Designing a minibinder for plant Cu-Zn superoxide dismutase

How does a small protein grip a surface where greasy side chains lie among charges and exposed backbone? Burying the greasy parts pays, but each polar group stripped of water needs a new partner. That is the problem posed by this patch of strands and loops on a flowering plant's Cu-Zn superoxide dismutase.

Target sequence: MASPTLKAVAIISGDPNVKGSLLFIQYPNGATHVKGKIAGLSPGLHGFHVHAFGDTTNGCMSTGPHYNPWKKDHGAPTDEERHAGDLGNIYAGHDGVAEVSLKNSQIPLSGPNSIVGRAVVVHADPDDLGRGGHELSKATGNAGGRVGCGVIGLQSSV

Starting binder, 63 residues: QSRYERHREAARLYAEEYLANPELFGLGDDSPQGAINRRILLRMLREMGRYDPEFAEYYRRAQ

Here is the predicted structure of the unmutated complex.
Amino acid sequence: MASPTLKAVAIISGDPNVKGSLLFIQYPNGATHVKGKIAGLSPGLHGFHVHAFGDTTNGCMSTGPHYNPWKKDHGAPTDEERHAGDLGNIYAGHDGVAEVSLKNSQIPLSGPNSIVGRAVVVHADPDDLGRGGHELSKATGNAGGRVGCGVIGLQSSV
Amino acid sequence: QSRYERHREAARLYAEEYLANPELFGLGDDSPQGAINRRILLRMLREMGRYDPEFAEYYRRAQ
């Protein structure tokens, strides 16, 4: 008997023009797919991460560090050495809109390592994927400020 | 390192990893999400390739 499909959502806000919504779908095979759109971004790549706390009491600053239950260094989504919340970059075109489409097996929607109740954060600058040679590369990917974020919550059936 | 240079380095990593092993990012699979992921990568390479010859070449190789 296959596990049920699980769904979560996040509404993205932050800087005045940054708005978006994301759908998280965890399929029975354990992978979580993330899709949606975020508008109001400067053109180019933006670091995109799950952060530890769905706490927006101080905007995106209160969401804490990257979600890192396995206590690893920052890396690319394809690296063995990476934070669970390390989702790489999203790309905003000339219109300032990023279409988000990715999958990852370290961001489950149930169980002890669930990301439900945590936050997803989009950053001002590109994530250097741990390869930038900067003092922050192995901690945050040197991705800069947090221009948008949203609490990851269970999707309503209605 | 300037914001553009950081963007360019991250984009180069994506292009090189796709060309070496497209299945790792789900960029080479036949699923609807894989097709979207590939389209997003190709859009980035094409847009950067308009003013950066290295990315015009990545775009050519990725098609």

Every structure and effect on binding here comes from computation, not experiment. Each variant is compared with the baseline, the best design so far. Swapped residues belong to the binder, and the partners they touch belong to the target.

1. Is F25Q+R43Y+E47D predicted to gain affinity? Binder Phe25 rests on target Thr78, Arg43 and Glu47 both contact Tyr91, and Arg43 forms a salt bridge with Asp95. No, predicted affinity falls. No reliable bound structure emerges, so disruption around target Tyr91 is only a possible cause.

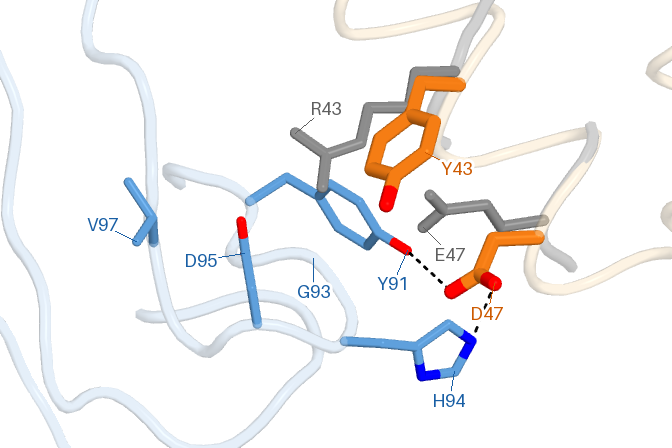
R43Y+E47D near target Tyr91 and Asp95, with old side chains gray, new ones orange and target residues blue. These views use one predicted model apiece and draw its polar contacts as dashes; the text goes by what most predictions agree on, which may be fewer bonds.

2. Should we expect R39Y+R43Y+M44K to gain binding? The arginines pair with target Glu99 and Asp95, while Met44 lies against Leu45 and Tyr91. No, it loses much of its predicted binding. The pose is uncertain, but removing two salt bridges while putting a charge on a greasy patch is plausibly costly.

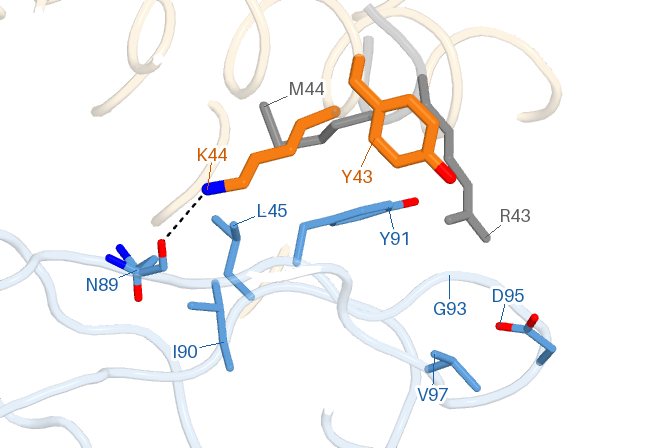
R43Y+M44K beside target Leu45, Tyr91 and Asp95.

3. True or false: R39Y+R43L, replacing those same partners of target Glu99 and Asp95, would boost computed affinity? False; it goes down, leaving no dependable pose. The loss is milder than in variant 2, which casts suspicion on the lysine there, although position 43 also differs.

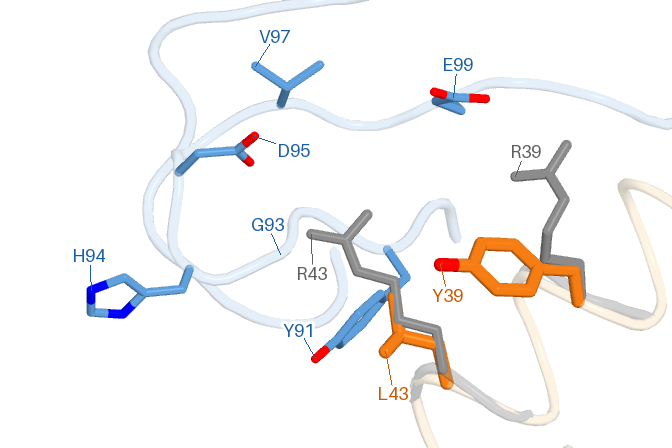
R39Y+R43L near target Tyr91, Asp95 and Glu99.

4. Does L13Y+E47L raise predicted affinity? Leu13 sits against target Leu129 and Arg131, and Glu47 hydrogen-bonds to Tyr91. No, it is essentially unchanged. Tyr13 keeps the old contacts, reaches Ala76 and hydrogen-bonds to Thr78, but Leu47 only grazes Tyr91, and binder Arg43 slips off that ring. Gain and loss may cancel.

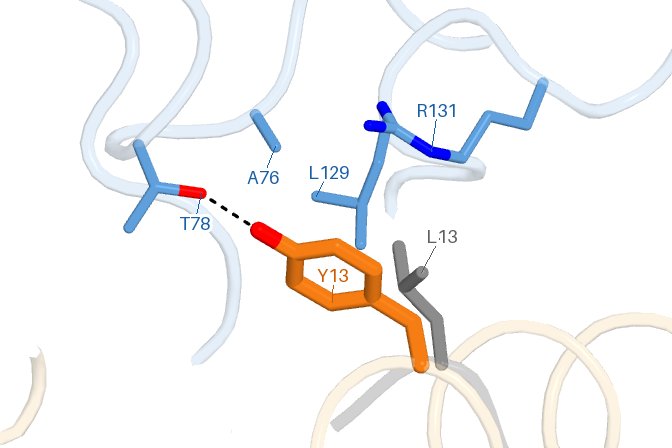
L13Y among target Ala76, Thr78, Leu129 and Arg131.

5. Should R3V+E47L count as a gain-of-binding variant? Arg3, in the first helix, pairs with target Asp125, and Glu47, in the second, bonds to Tyr91. No, it loses binding in the model and cannot be placed reliably. Since variant 4 tolerates E47L, the missing arginine is the likelier cause.

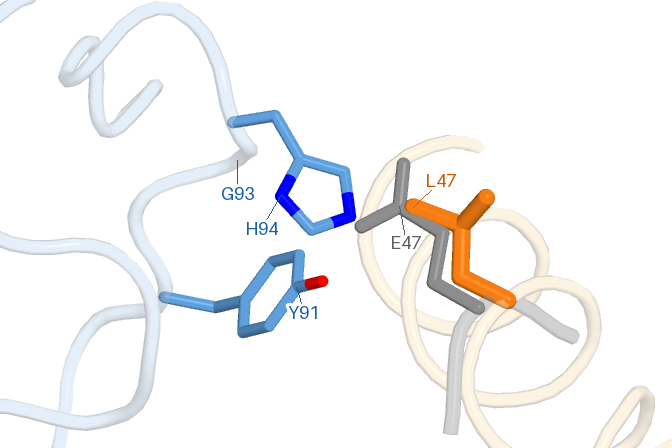
E47L beside target Tyr91, Gly93 and His94.

6. True or false: A11F+Q33L would lift modelled affinity? Ala11 brushes target Leu45, while binder Gln33, in the loop, hydrogen-bonds to target His33, Ser101 and the Leu102 backbone. False; it stays about level. Phe11 covers Gly44 and Leu45, and Leu33 meets target His33 and Lys35. Lost polar contacts, including those of Gln33 and binder Arg6's salt bridge, may offset this packing.

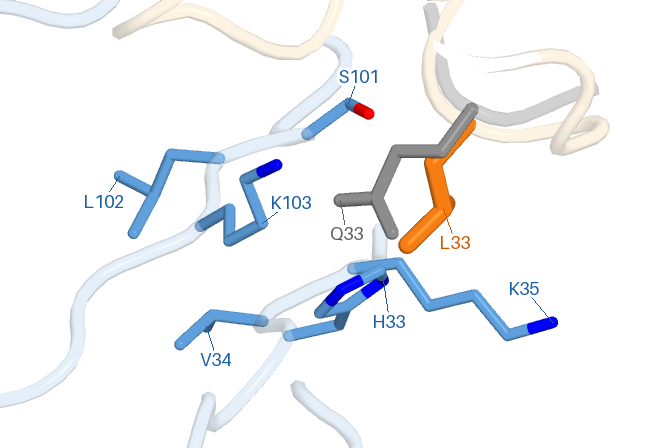
Q33L near target His33, Lys35 and Ser101.

7. Is E17T+D29W+N37Y a gain-of-affinity combination? Glu17 hydrogen-bonds to target Thr78, Asp29 pairs with Lys103, and Asn37 bonds to Ser101. No, it reduces predicted affinity. With several polar contacts at stake and no trustworthy structure, we cannot single out a swap.

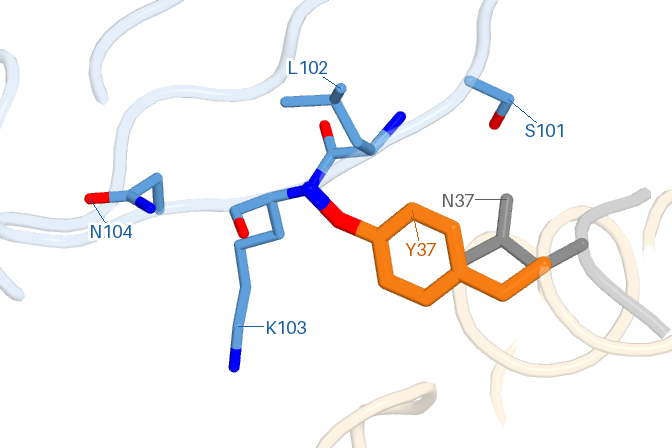
N37Y beside target Ser101, Leu102 and Lys103.

8. Should A10M+Q33S+E47Q be expected to bind better? Ala10 lies lightly against target Leu45 and Pro126, Gln33 bonds to target His33 and Ser101, and Glu47 to Tyr91. No, computed binding weakens. The placement is unresolved; methionine might crowd the interface, or serine might fall short of glutamine's partners.

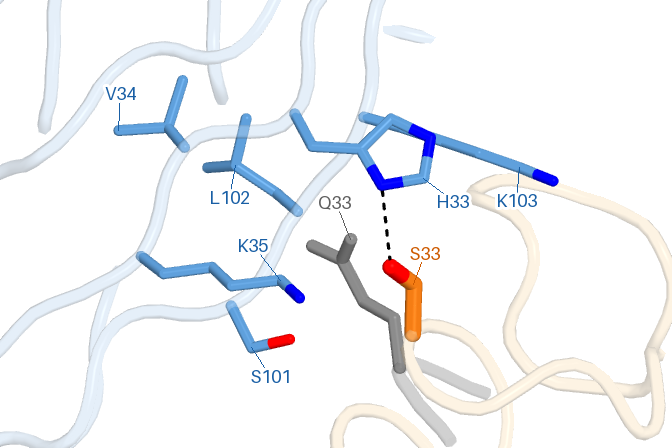
Q33S near target His33, Ser101 and Leu102.

9. True or false: Y14F+D29L would increase predicted affinity? Tyr14 bonds to the backbone of target Asn89 and touches Leu129, while Asp29 pairs with Lys103. False; it hardly moves. Neither new residue holds a steady contact, though binder Glu47 gains one with target His94. The lost bonds may be worth little more than bonds to water.

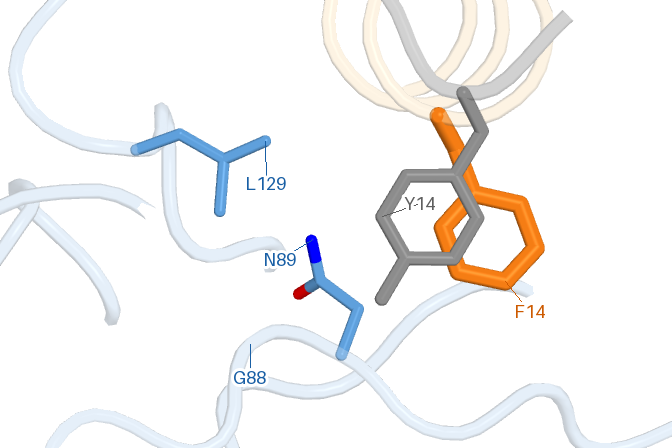
Y14F beside target Gly88, Asn89 and Leu129.

10. Does R6A+R43V+E47L bring a gain in affinity? Arg6 engages target Asp125 and the Asn142 backbone, while Arg43 and Glu47 lean on Tyr91. No, predicted affinity drops sharply. No convincing pose remains, perhaps because both helices give up contacts at once.

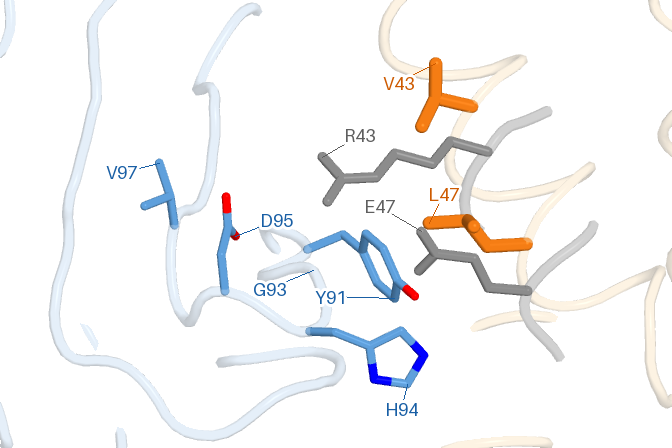
R43V+E47L near target Tyr91, His94 and Asp95.

11. Should F25H+M44V be considered a gain-of-binding variant? Phe25 contacts target Thr78, and Met44 spans Leu45 and Tyr91. No, the computed effect is roughly neutral. His25 still meets Thr78, while Val44 reaches only Tyr91. A smaller nonpolar side chain seems tolerable here.

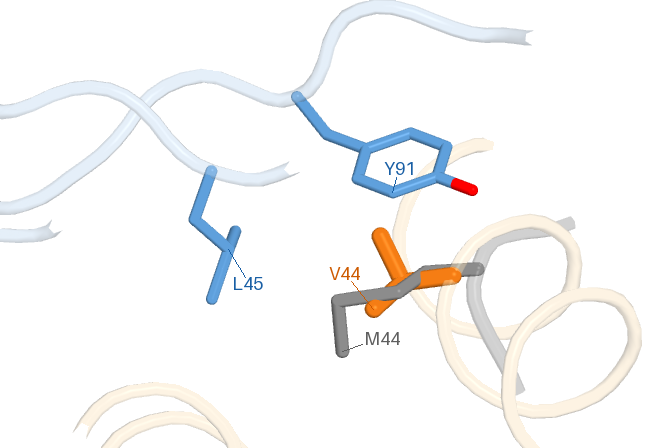
M44V with target Leu45 and Tyr91.

12. True or false: L24D+M44R would strengthen modelled binding? Leu24 skims target Thr78, and Met44 covers Leu45 and Tyr91. False; it falls steeply, without a credible pose. As in variant 2, a charge at position 44 accompanies a large loss, suggesting that this patch cannot repay the cost of dehydrating it.

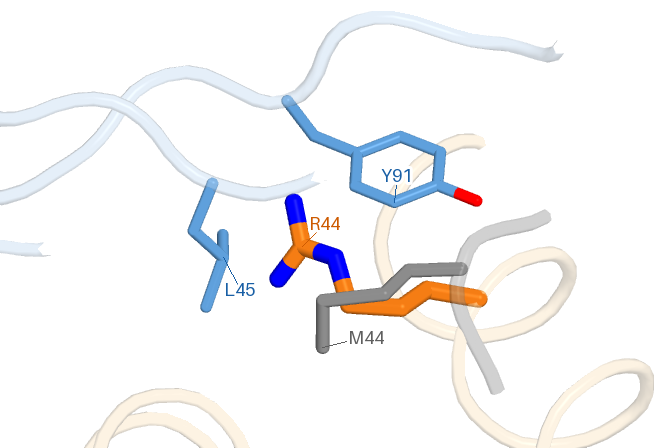
M44R with target Leu45 and Tyr91.

13. Is Q33W+E47D a gain-of-affinity pair? Binder Gln33 bonds to target His33, Ser101 and Leu102, and Glu47 to Tyr91. Yes, predicted affinity improves greatly, and this becomes the baseline. Trp33 lies against target Ile25, His33 and Lys35, hydrogen-bonding to that histidine and, through its backbone, to Ser101. Asp47 keeps the Tyr91 bond. Tryptophan may combine broad packing with hydrogen bonding as leucine and serine cannot, though neither swap is tested alone.

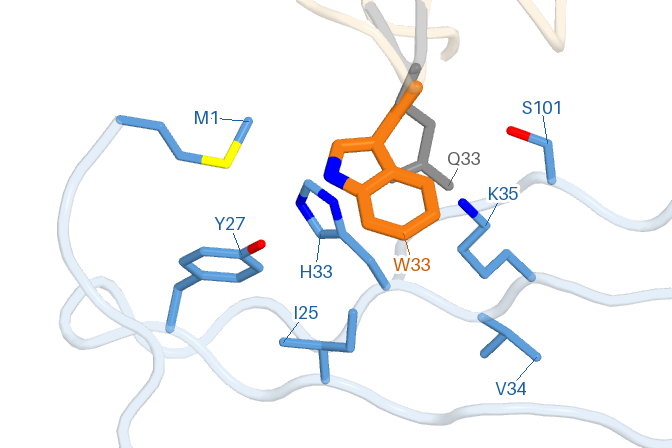
Q33W among target Ile25, His33, Lys35 and Ser101.

14. Should we expect E17D+M44F to add binding? In this baseline, Glu17 touches target Thr78, and Met44 still meets Leu45 and Tyr91. No, predicted binding declines. Yet Asp17 bonds to Thr78 and pairs with Arg131, and Phe44 keeps both partners. The cost may lie elsewhere: binder Leu13, Trp33 and Ile36 lose contacts with target Leu129, Ser101 and Glu99, respectively.

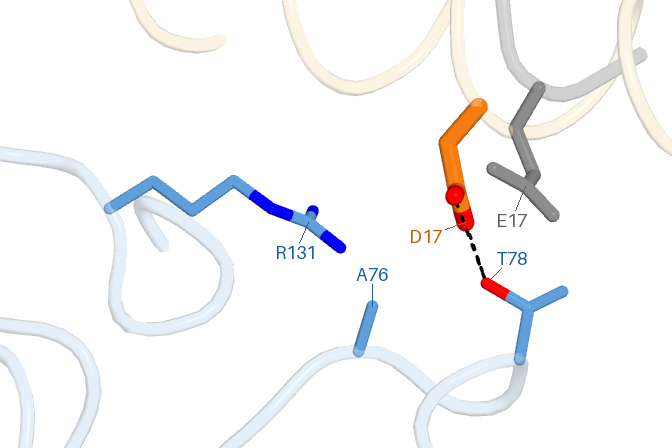
E17D near target Ala76, Thr78 and Arg131.

15. True or false: H7N+M44L would boost computed affinity? His7 touches target Gly44, Leu45 and Pro126 and bonds to the Leu45 backbone; Met44 rests on Leu45 and Tyr91. True, it goes up, and both swaps join the baseline. Asn7 preserves the backbone bond, Leu44 keeps both partners, and binder Arg3 gains a bond to the backbone of target Ala124. More compact side chains may do the same jobs with a better fit.

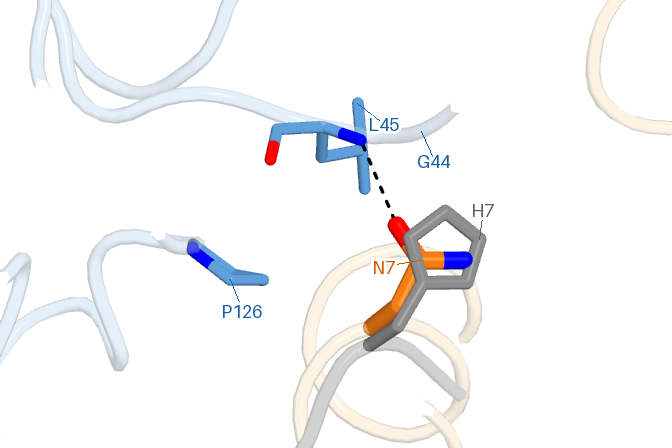
H7N beside target Gly44, Leu45 and Pro126.

16. Is R6L+N37Y+R43M predicted to gain affinity? Arg6 pairs with target Asp125, Asn37 now only brushes Ser101, and Arg43 leans on Tyr91. Yes, predicted affinity improves, and all three swaps are kept. Leu6 nestles against Asp125 and Pro126, while Tyr37 and Met43 make only glancing contacts. The binder shifts, and its Arg3 gains bonds to target His46 and the Leu45 backbone. This reseating may matter more than any one side chain.

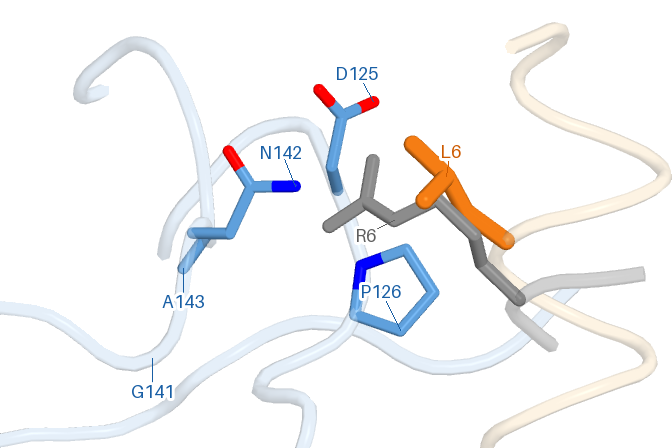
R6L near target Asp125, Pro126 and Asn142.

Variant 16 is the best overall, carrying R6L+H7N+Q33W+N37Y+R43M+M44L+E47D, and is predicted to bind far better than the start.

Final sequence: QSRYELNREAARLYAEEYLANPELFGLGDDSPWGAIYRRILLMLLRDMGRYDPEFAEYYRRAQ

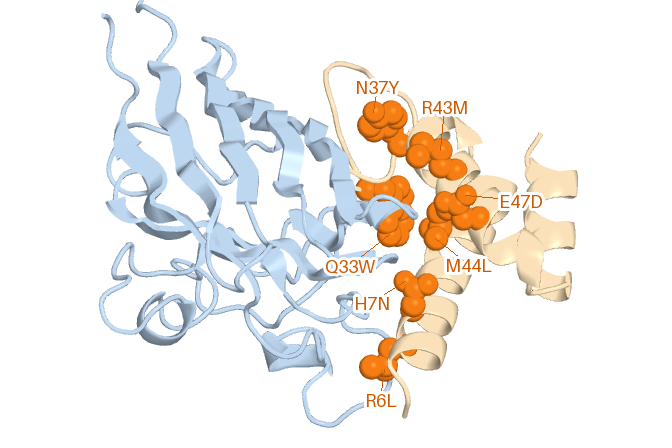
The final complex, with the target pale blue, the binder pale orange and side chains that differ from the start as orange spheres.

So what does this target want? The predictions favor nonpolar cover for its Leu45, Ile90 and Tyr91, supplied by binder Ile36, Ile40 and Leu44. Alongside, binder Asp47 hydrogen-bonds to Tyr91 and binder Arg39 pairs with Glu99. In the first helix, they favor Arg3 for target Asp125 and nearby backbone, compact polar Asn7 for the Leu45 backbone, and packing from Leu6, Leu13 and Tyr14. In the loop they favor tryptophan at 33, though its partners depend on the pose: in the final complex it lies on target Thr78 and Leu129.

What should we avoid? Bearing in mind that every swap comes with others, the predictions argue against a positive charge at binder position 44, against giving up Arg3, and against removing several salt bridges or hydrogen bonds with no packing in return.